Client: The target is a Nitrosopumilus output domain-containing protein from Thermococcus: MKAELNRALIVATAKELLSQFGPHFLPTLEAYLRAKYNATLEIAGEDPAKFYRAVEELFGEFGASMFFYNLLMELHLKPDKRDKETVIALLKKFAGVEDGE

The starting antibody Fv, numbered sequentially along each chain, is: VH: QITLKESGPTLVKPTQTLTLTCTVSGFSDKVYRVHWIRQPPGKALEWLGVIYALGSPKYNAAFMSRLTITKDNSKNQVVLTMNNMDPVDTATYYCAREDFIIQTIDYWGQGTLVTVSS VL: DIQMTQSPSSLSASVGDRVTITCKASQDINWLLAWYQQKPGKAPKLLIYDASNRFTGVPDRFSGSGYGTDFTFTISSLQPEDIATYFCQQDYSTEYTFGQGTKLEIK

This is the structural model for those sequences.
Amino acid sequence: MKAELNRALIVATAKELLSQFGPHFLPTLEAYLRAKYNATLEIAGEDPAKFYRAVEELFGEFGASMFFYNLLMELHLKPDKRDKETVIALLKKFAGVEDGE
Amino acid sequence: QITLKESGPTLVKPTQTLTLTCTVSGFSDKVYRVHWIRQPPGKALEWLGVIYALGSPKYNAAFMSRLTITKDNSKNQVVLTMNNMDPVDTATYYCAREDFIIQTIDYWGQGTLVTVSS
Amino acid sequence: DIQMTQSPSSLSASVGDRVTITCKASQDINWLLAWYQQKPGKAPKLLIYDASNRFTGVPDRFSGSGYGTDFTFTISSLQPEDIATYFCQQDYSTEYTFGQGTKLEIK
Repeated sequence: MKAELNRALIVATAKELLSQFGPHFLPTLEAYLRAKYNATLEIAGEDPAKFYRAVEELFGEFGASMFFYNLLMELHLKPDKRDKETVIALLKKFAGVEDGE
Repeated sequence: QITLKESGPTLVKPTQTLTLTCTVSGFSDKVYRVHWIRQPPGKALEWLGVIYALGSPKYNAAFMSRLTITKDNSKNQVVLTMNNMDPVDTATYYCAREDFIIQTIDYWGQGTLVTVSS
Repeated sequence: DIQMTQSPSSLSASVGDRVTITCKASQDINWLLAWYQQKPGKAPKLLIYDASNRFTGVPDRFSGSGYGTDFTFTISSLQPEDIATYFCQQDYSTEYTFGQGTKLEIK
């Protein structure tokens, strides 16, 4: 199913991008997700809004903004605006995930 | 010191394949995109394509049947291959870096003039 | 394909003059426009990104403004070393396009 493949692609791309930033980023985020959210990096495809929140809590607003914009760029999903809401909406659409609050 | 340098042949015959190598150096951050852009003599710059940080390419639709862009992070090299060269492809070819922070092409190579002639 | 129309194509001005160059996009590109300086035989240099932000090391006499389709680049007081061709580039689409350039000469 395309949505399942797209979710897997989000997760794989996020892993690779974090690894390119440096050796500590991916393990740190994985540990944080496990400790605070009882989750794995699969949450990137399953609940993009929660994933955004977790990254923002761990790396700050600027760090999250830079990470997610570049995640979308690597997925060839260039957003027309760089704000948090636009970024989350594009990831949700690509992942085939319902809007939730 | 951030540098990009294009290398490859300066003269190519019609129908031959052009291969250009961009060597990137002078920064510790490996998260960047490399673009290929050309400038025909006396004309505007033309964007050819990009290789994204993770190795996925995207091409200008007008050239995509003839273009391949690949990346070798172990050598800090980006390679452009352009098939079936024609005299109208005579241009100065540039590689250029797109920075992840400002999201804009910030540094260009010096360029290499490629002449396509019989 | 987003087309960038730049005007004027050439411009002659005196040292100390205020120089203005415009760039018009064929569709709304928000603020996603850069300005470059290219001297003969040299690679382009980035001056302005996101319509109005000066790149590192760029003198403050260079500025840009605009949103949507109409963009302006200004040199507030022309210096002899500013002889070059100036061009805009949109990065709204990943298929980047460039203006044809404005050749700036000193009277």

Consultant: All structures and binding effects here are computed predictions, not measurements.

Client: What happens to binding if we go with light Asn30→Glu, in CDR-L1?

Consultant: Predicted binding gets weaker, so the starting design remains our reference, the best so far. Neither version can be placed reliably on the target, so contacts cannot explain the difference.

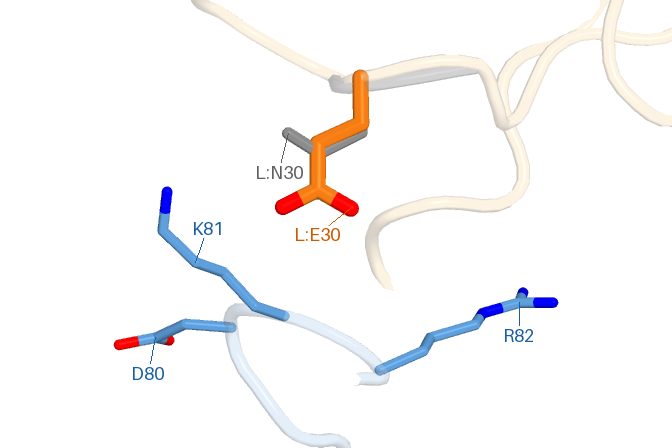
Light Asn30→Glu with target Asp80, Lys81 and Arg82, showing the old side chain in gray, the new one in orange and target residues in blue. The close-ups each come from a single predicted structure, whose polar contacts are dashed; the text follows the consensus of the predictions, so the two can differ.

Client: Does heavy Arg33→Met, in CDR-H1, make this a weaker binder?

Consultant: No, it is predicted to be a stronger one, and it becomes the reference. The antibody now takes a well-defined position, with the methionine against target Tyr69 and Met73. That largely hydrophobic patch of helix probably suits a flexible nonpolar side chain better than a charged arginine.

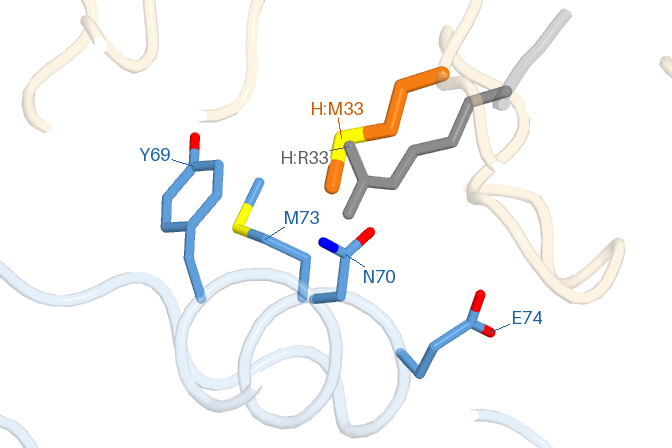
Heavy Arg33→Met with target Tyr69, Asn70, Met73 and Glu74.

Client: Does the heavy Tyr52→Val design lose affinity?

Consultant: Yes, predicted affinity falls sharply. In the reference, this CDR-H2 tyrosine lies against target Met73, Glu74 and His76. Valine is probably too short to span that surface, and the antibody's placement becomes uncertain.

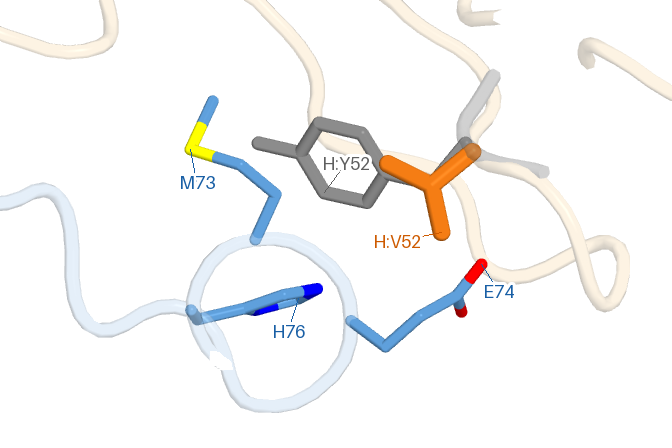
Heavy Tyr52→Val with target Met73, Glu74 and His76.

Client: Should light Tyr96→Lys be avoided?

Consultant: Yes, modelled binding drops steeply. The CDR-L3 tyrosine hydrogen-bonds to target Lys78, whereas the lysine design has no dependable binding mode. Bringing two positive charges together plausibly turns attraction into repulsion.

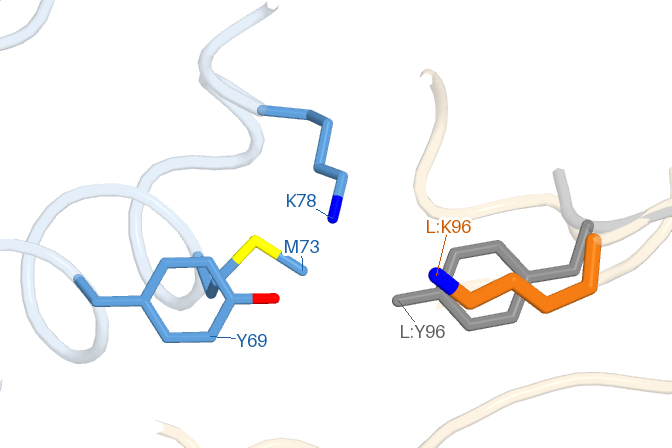
Light Tyr96→Lys with target Tyr69, Met73 and Lys78.

Client: Does heavy Leu54→Pro give stronger binding than the reference?

Consultant: No, predicted binding weakens greatly. This CDR-H2 leucine nestles among target Glu16, Leu17, Gln20 and Glu74, and its backbone hydrogen-bonds to that Glu74. Proline has less reach, lacks a backbone NH and constrains the loop, any of which could explain why no clear complex emerges.

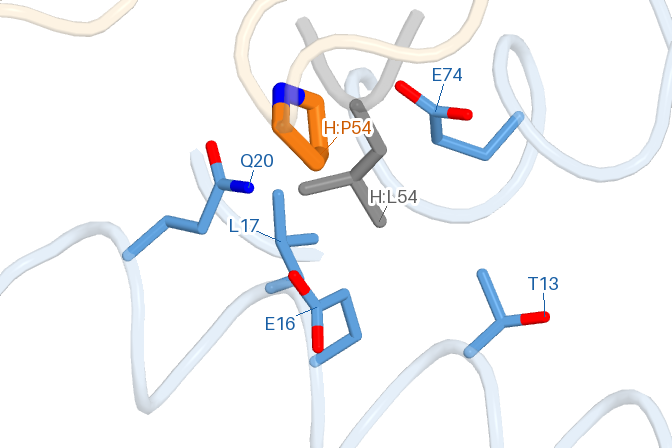
Heavy Leu54→Pro with target Glu16, Leu17, Gln20 and Glu74.

Client: Does heavy Glu98→Phe reduce the antibody's hold on the target?

Consultant: Yes, the computed hold is much reduced. The CDR-H3 glutamate both rests against target Tyr69 and hydrogen-bonds to it. Phenylalanine adds bulk and cannot make that bond, which may be why the fit becomes uncertain.

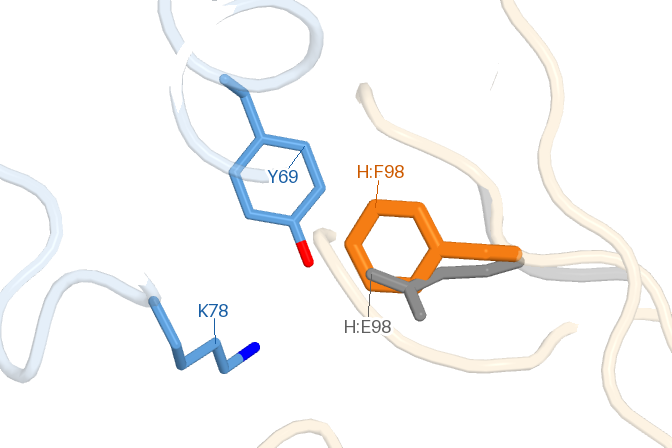
Heavy Glu98→Phe with target Tyr69 and Lys78.

Client: What happens to binding with heavy Lys30→Val?

Consultant: It is predicted to weaken. This CDR-H1 lysine only grazes target Gln20, and the valine design cannot be positioned reliably, so the contacts explain little. A β-branched residue might suit the loop's shape less well.

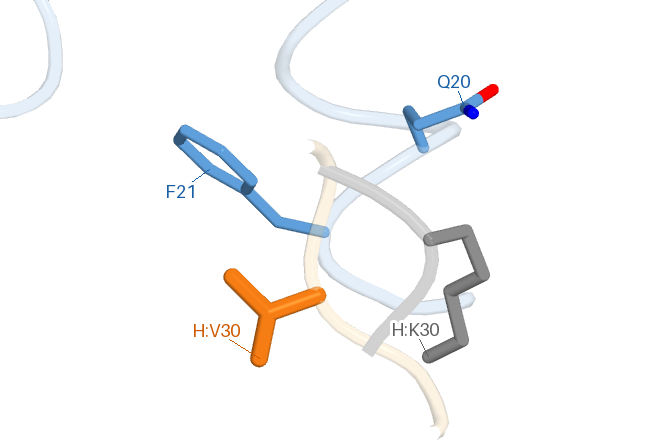
Heavy Lys30→Val with target Gln20 and Phe21.

Client: Does heavy Val31→Leu make the antibody a weaker binder?

Consultant: Yes, far weaker in the prediction. The CDR-H1 valine sits against target Gln20 and Phe21, while leucine leaves the binding mode unresolved. Both are hydrophobic, so the likely problem is fitting a longer, differently branched side chain into a snug space.

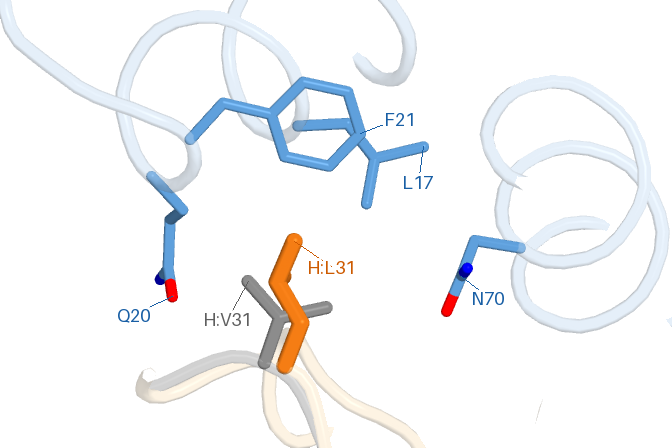
Heavy Val31→Leu with target Leu17, Gln20, Phe21 and Asn70.

Client: Does the heavy Ile101→Gly design lose affinity?

Consultant: Yes, a large loss is predicted, with no settled complex. The isoleucine only brushes target Phe62, too little contact to account for that. Glycine may loosen CDR-H3 and disturb neighbouring residues.

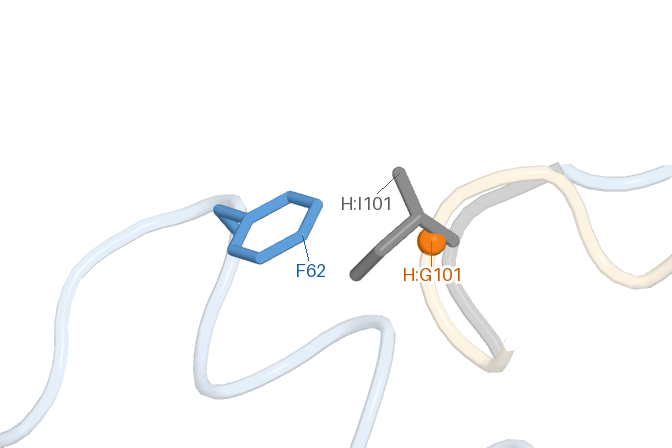
Heavy Ile101→Gly with target Phe62.

Client: Should heavy Glu98→Tyr be avoided?

Consultant: Yes, computed binding drops heavily, and the antibody's position is again unclear. Tyrosine can hydrogen-bond, yet it apparently cannot replace the glutamate's bond to target Tyr69. With both aromatic replacements faring badly, this CDR-H3 position seems to need the carboxylate, the smaller size, or both.

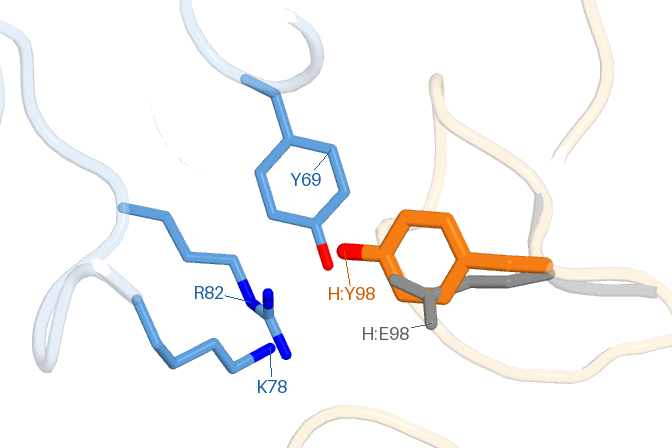
Heavy Glu98→Tyr with target Tyr69, Lys78 and Arg82.

Client: Does light Asn30→Met bring stronger binding than the reference?

Consultant: No, modelled binding is far weaker. In the current reference, this CDR-L1 asparagine hydrogen-bonds to the backbone of target Asp80 and touches target Lys81. Methionine yields no trustworthy placement. Neither its side chain nor that of the earlier glutamate can donate a hydrogen bond, which suggests the amide matters.

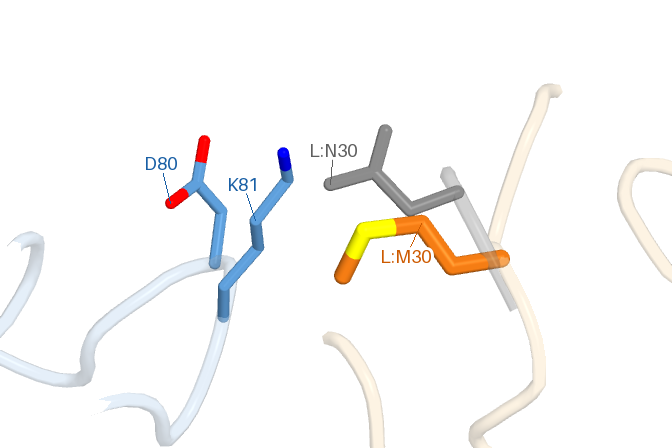
Light Asn30→Met with target Asp80 and Lys81.

Client: Does heavy Ser56→Ala loosen the hold on the target?

Consultant: Yes, the predicted hold is greatly reduced. This CDR-H2 serine hydrogen-bonds to target His76, and with alanine the complex is poorly defined. Only a hydroxyl is removed, so that small polar group appears important.

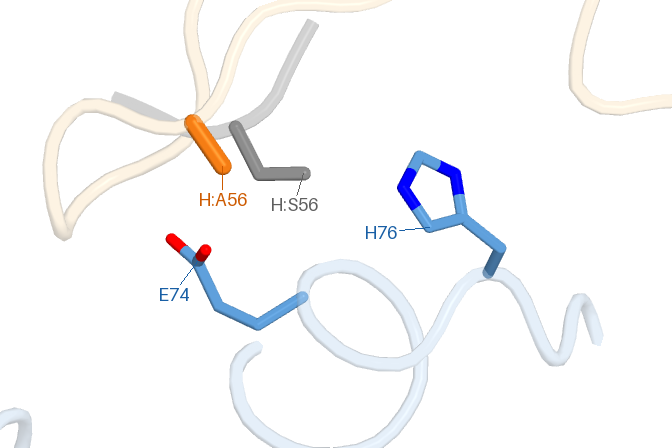
Heavy Ser56→Ala with target Glu74 and His76.

Client: What happens if we go with heavy Ala53→Arg?

Consultant: Binding is expected to get much weaker. The alanine's backbone hydrogen-bonds to target Glu74, bringing CDR-H2 close to the helix. Arginine could in principle pair with that glutamate, but no convincing arrangement appears, probably for lack of room.

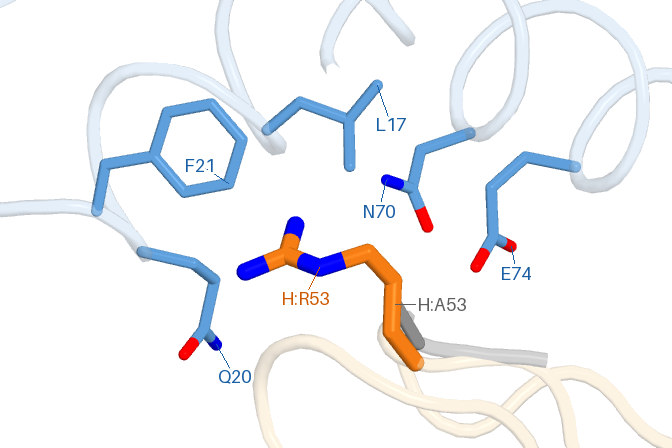
Heavy Ala53→Arg with target Leu17, Gln20, Phe21, Asn70 and Glu74.

Client: Does heavy Lys58→Asp make this a weaker binder?

Consultant: No, a stronger one by prediction, so the change joins heavy Met33 in the reference. The CDR-H2 lysine hardly reaches target His76, whereas aspartate hydrogen-bonds to it. A short carboxylate is plausibly a better partner for the histidine ring's NH. Light Tyr96 also gains packing against target Lys78.

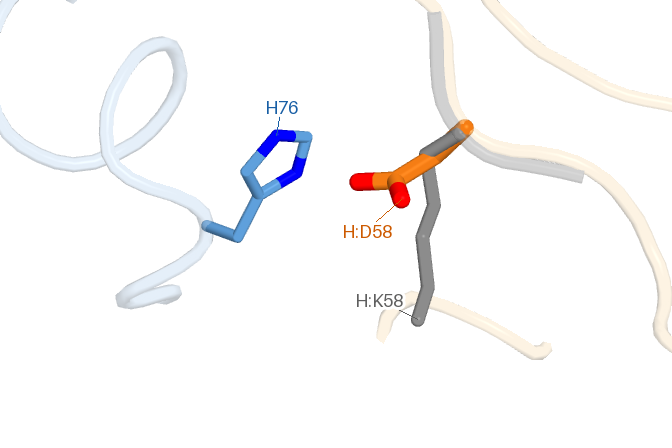
Heavy Lys58→Asp with target His76.

Client: Does the heavy Gln103→Leu design lose affinity?

Consultant: Yes, predicted affinity falls a long way. This CDR-H3 glutamine lies against target Tyr69 and Arg82, hydrogen-bonding to the arginine through both backbone and side chain. Leucine is similar in size but gives no reliable complex, which points to the missing amide.

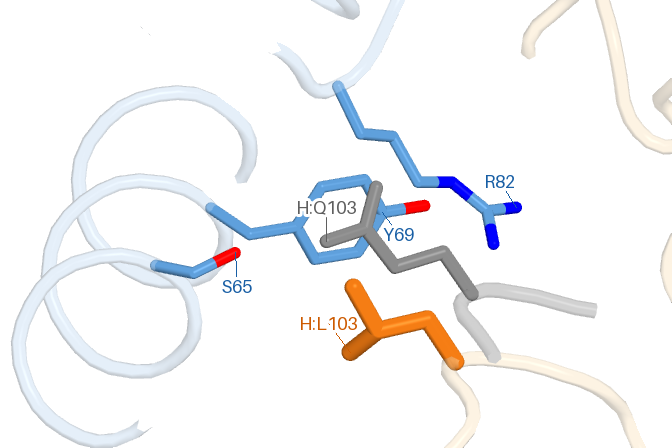
Heavy Gln103→Leu with target Ser65, Tyr69 and Arg82.

Client: Should light Leu32→Tyr be avoided?

Consultant: Yes, modelled binding drops sharply. The CDR-L1 leucine fits against Asp80 and Arg82 in a target loop. With tyrosine the placement is doubtful, perhaps because the larger ring crowds that loop.

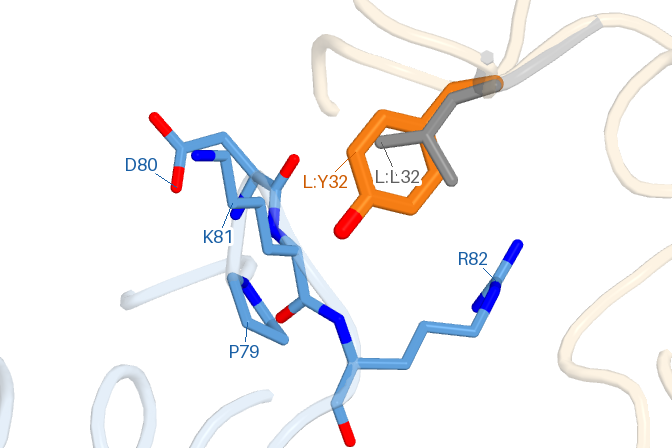
Light Leu32→Tyr with target Pro79, Asp80, Lys81 and Arg82.

Client: Does heavy Asp29→Leu give stronger binding than the reference?

Consultant: Yes, much stronger binding is predicted, and this becomes the reference. Neither residue makes lasting contact with the target, so the effect looks indirect. Antibodies usually have a hydrophobic residue here, and leucine may tuck inward to support CDR-H1.

Next door, heavy Lys30 now packs against target Gln20 and forms a backbone hydrogen bond with it, while heavy Val31 trades target Gln20 for Met66. The gain comes despite heavy Ser56 losing its bond to target His76 and light Tyr96 losing its packing against target Lys78.

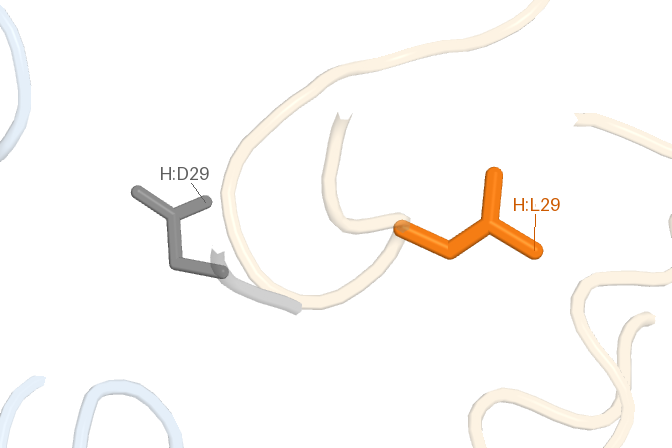
Heavy Asp29→Leu, with no target residue close enough to be drawn.

Client: Does light Asp50→Glu reduce the hold on the target?

Consultant: No, the predicted hold is about the same, and the reference keeps aspartate. Either acid in this CDR-L2 position lies against target Arg82 and forms a salt bridge with it, so charge seems to matter more than length. Heavy Phe100 loses contact with target Ser65, at no evident cost.

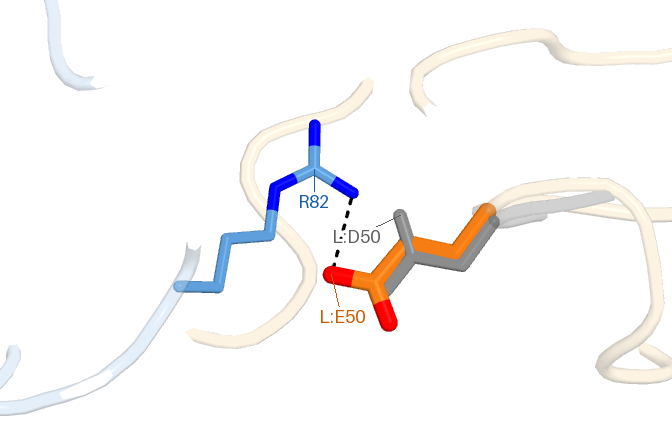
Light Asp50→Glu with target Arg82.

Client: Which design is best overall?

Consultant: Heavy Asp29→Leu + heavy Arg33→Met + heavy Lys58→Asp, which is predicted to bind far better than the start, through a confidently modelled interface. Its sequence is: VH: QITLKESGPTLVKPTQTLTLTCTVSGFSLKVYMVHWIRQPPGKALEWLGVIYALGSPDYNAAFMSRLTITKDNSKNQVVLTMNNMDPVDTATYYCAREDFIIQTIDYWGQGTLVTVSS VL: DIQMTQSPSSLSASVGDRVTITCKASQDINWLLAWYQQKPGKAPKLLIYDASNRFTGVPDRFSGSGYGTDFTFTISSLQPEDIATYFCQQDYSTEYTFGQGTKLEIK

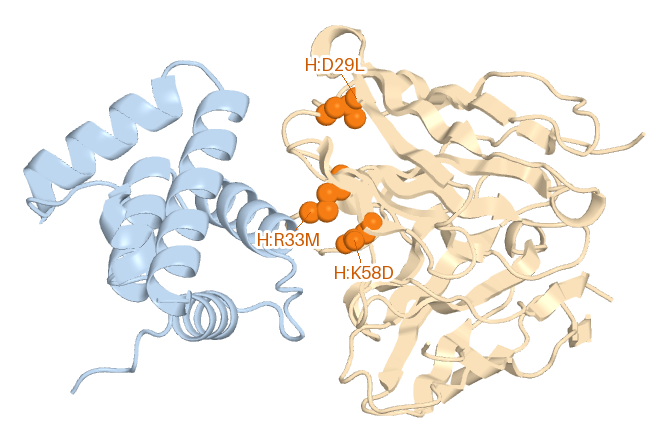
The whole final complex, with the target in pale blue, the antibody in pale orange and side chains that differ from the start as orange spheres.

Client: What does this target want from a binder?

Consultant: Against the target's helices, the predictions favor well-fitted hydrophobic side chains: heavy Met33 on target Tyr69 and Met73, heavy Tyr52 on target Met73, heavy Val31 on target Phe21 and Met66, heavy Leu54 by target Leu17, and heavy Phe100 and Ile101 on target Phe62. Polar anchors accompany them, with heavy Glu98 bonding to target Tyr69, and heavy Ser56 and the CDR-H2 backbone bonding to target Glu74.

Along the target's loop, they favor acids and amides: heavy Asp58 for target His76, light Asn30 for the backbone of target Asp80, and heavy Gln103 with light Asp50 and Asp91 around target Arg82. Behind the interface, they prefer leucine to aspartate at heavy 29.

They argue against extra bulk at heavy 31, 53 and 98 or light 32, and against trimming heavy Tyr52 or Ile101. Also disfavored are valine at heavy 30, proline at heavy 54, positive charge at heavy 33, heavy 58 or light 96, and nonpolar replacements for the hydrogen-bonding side chains.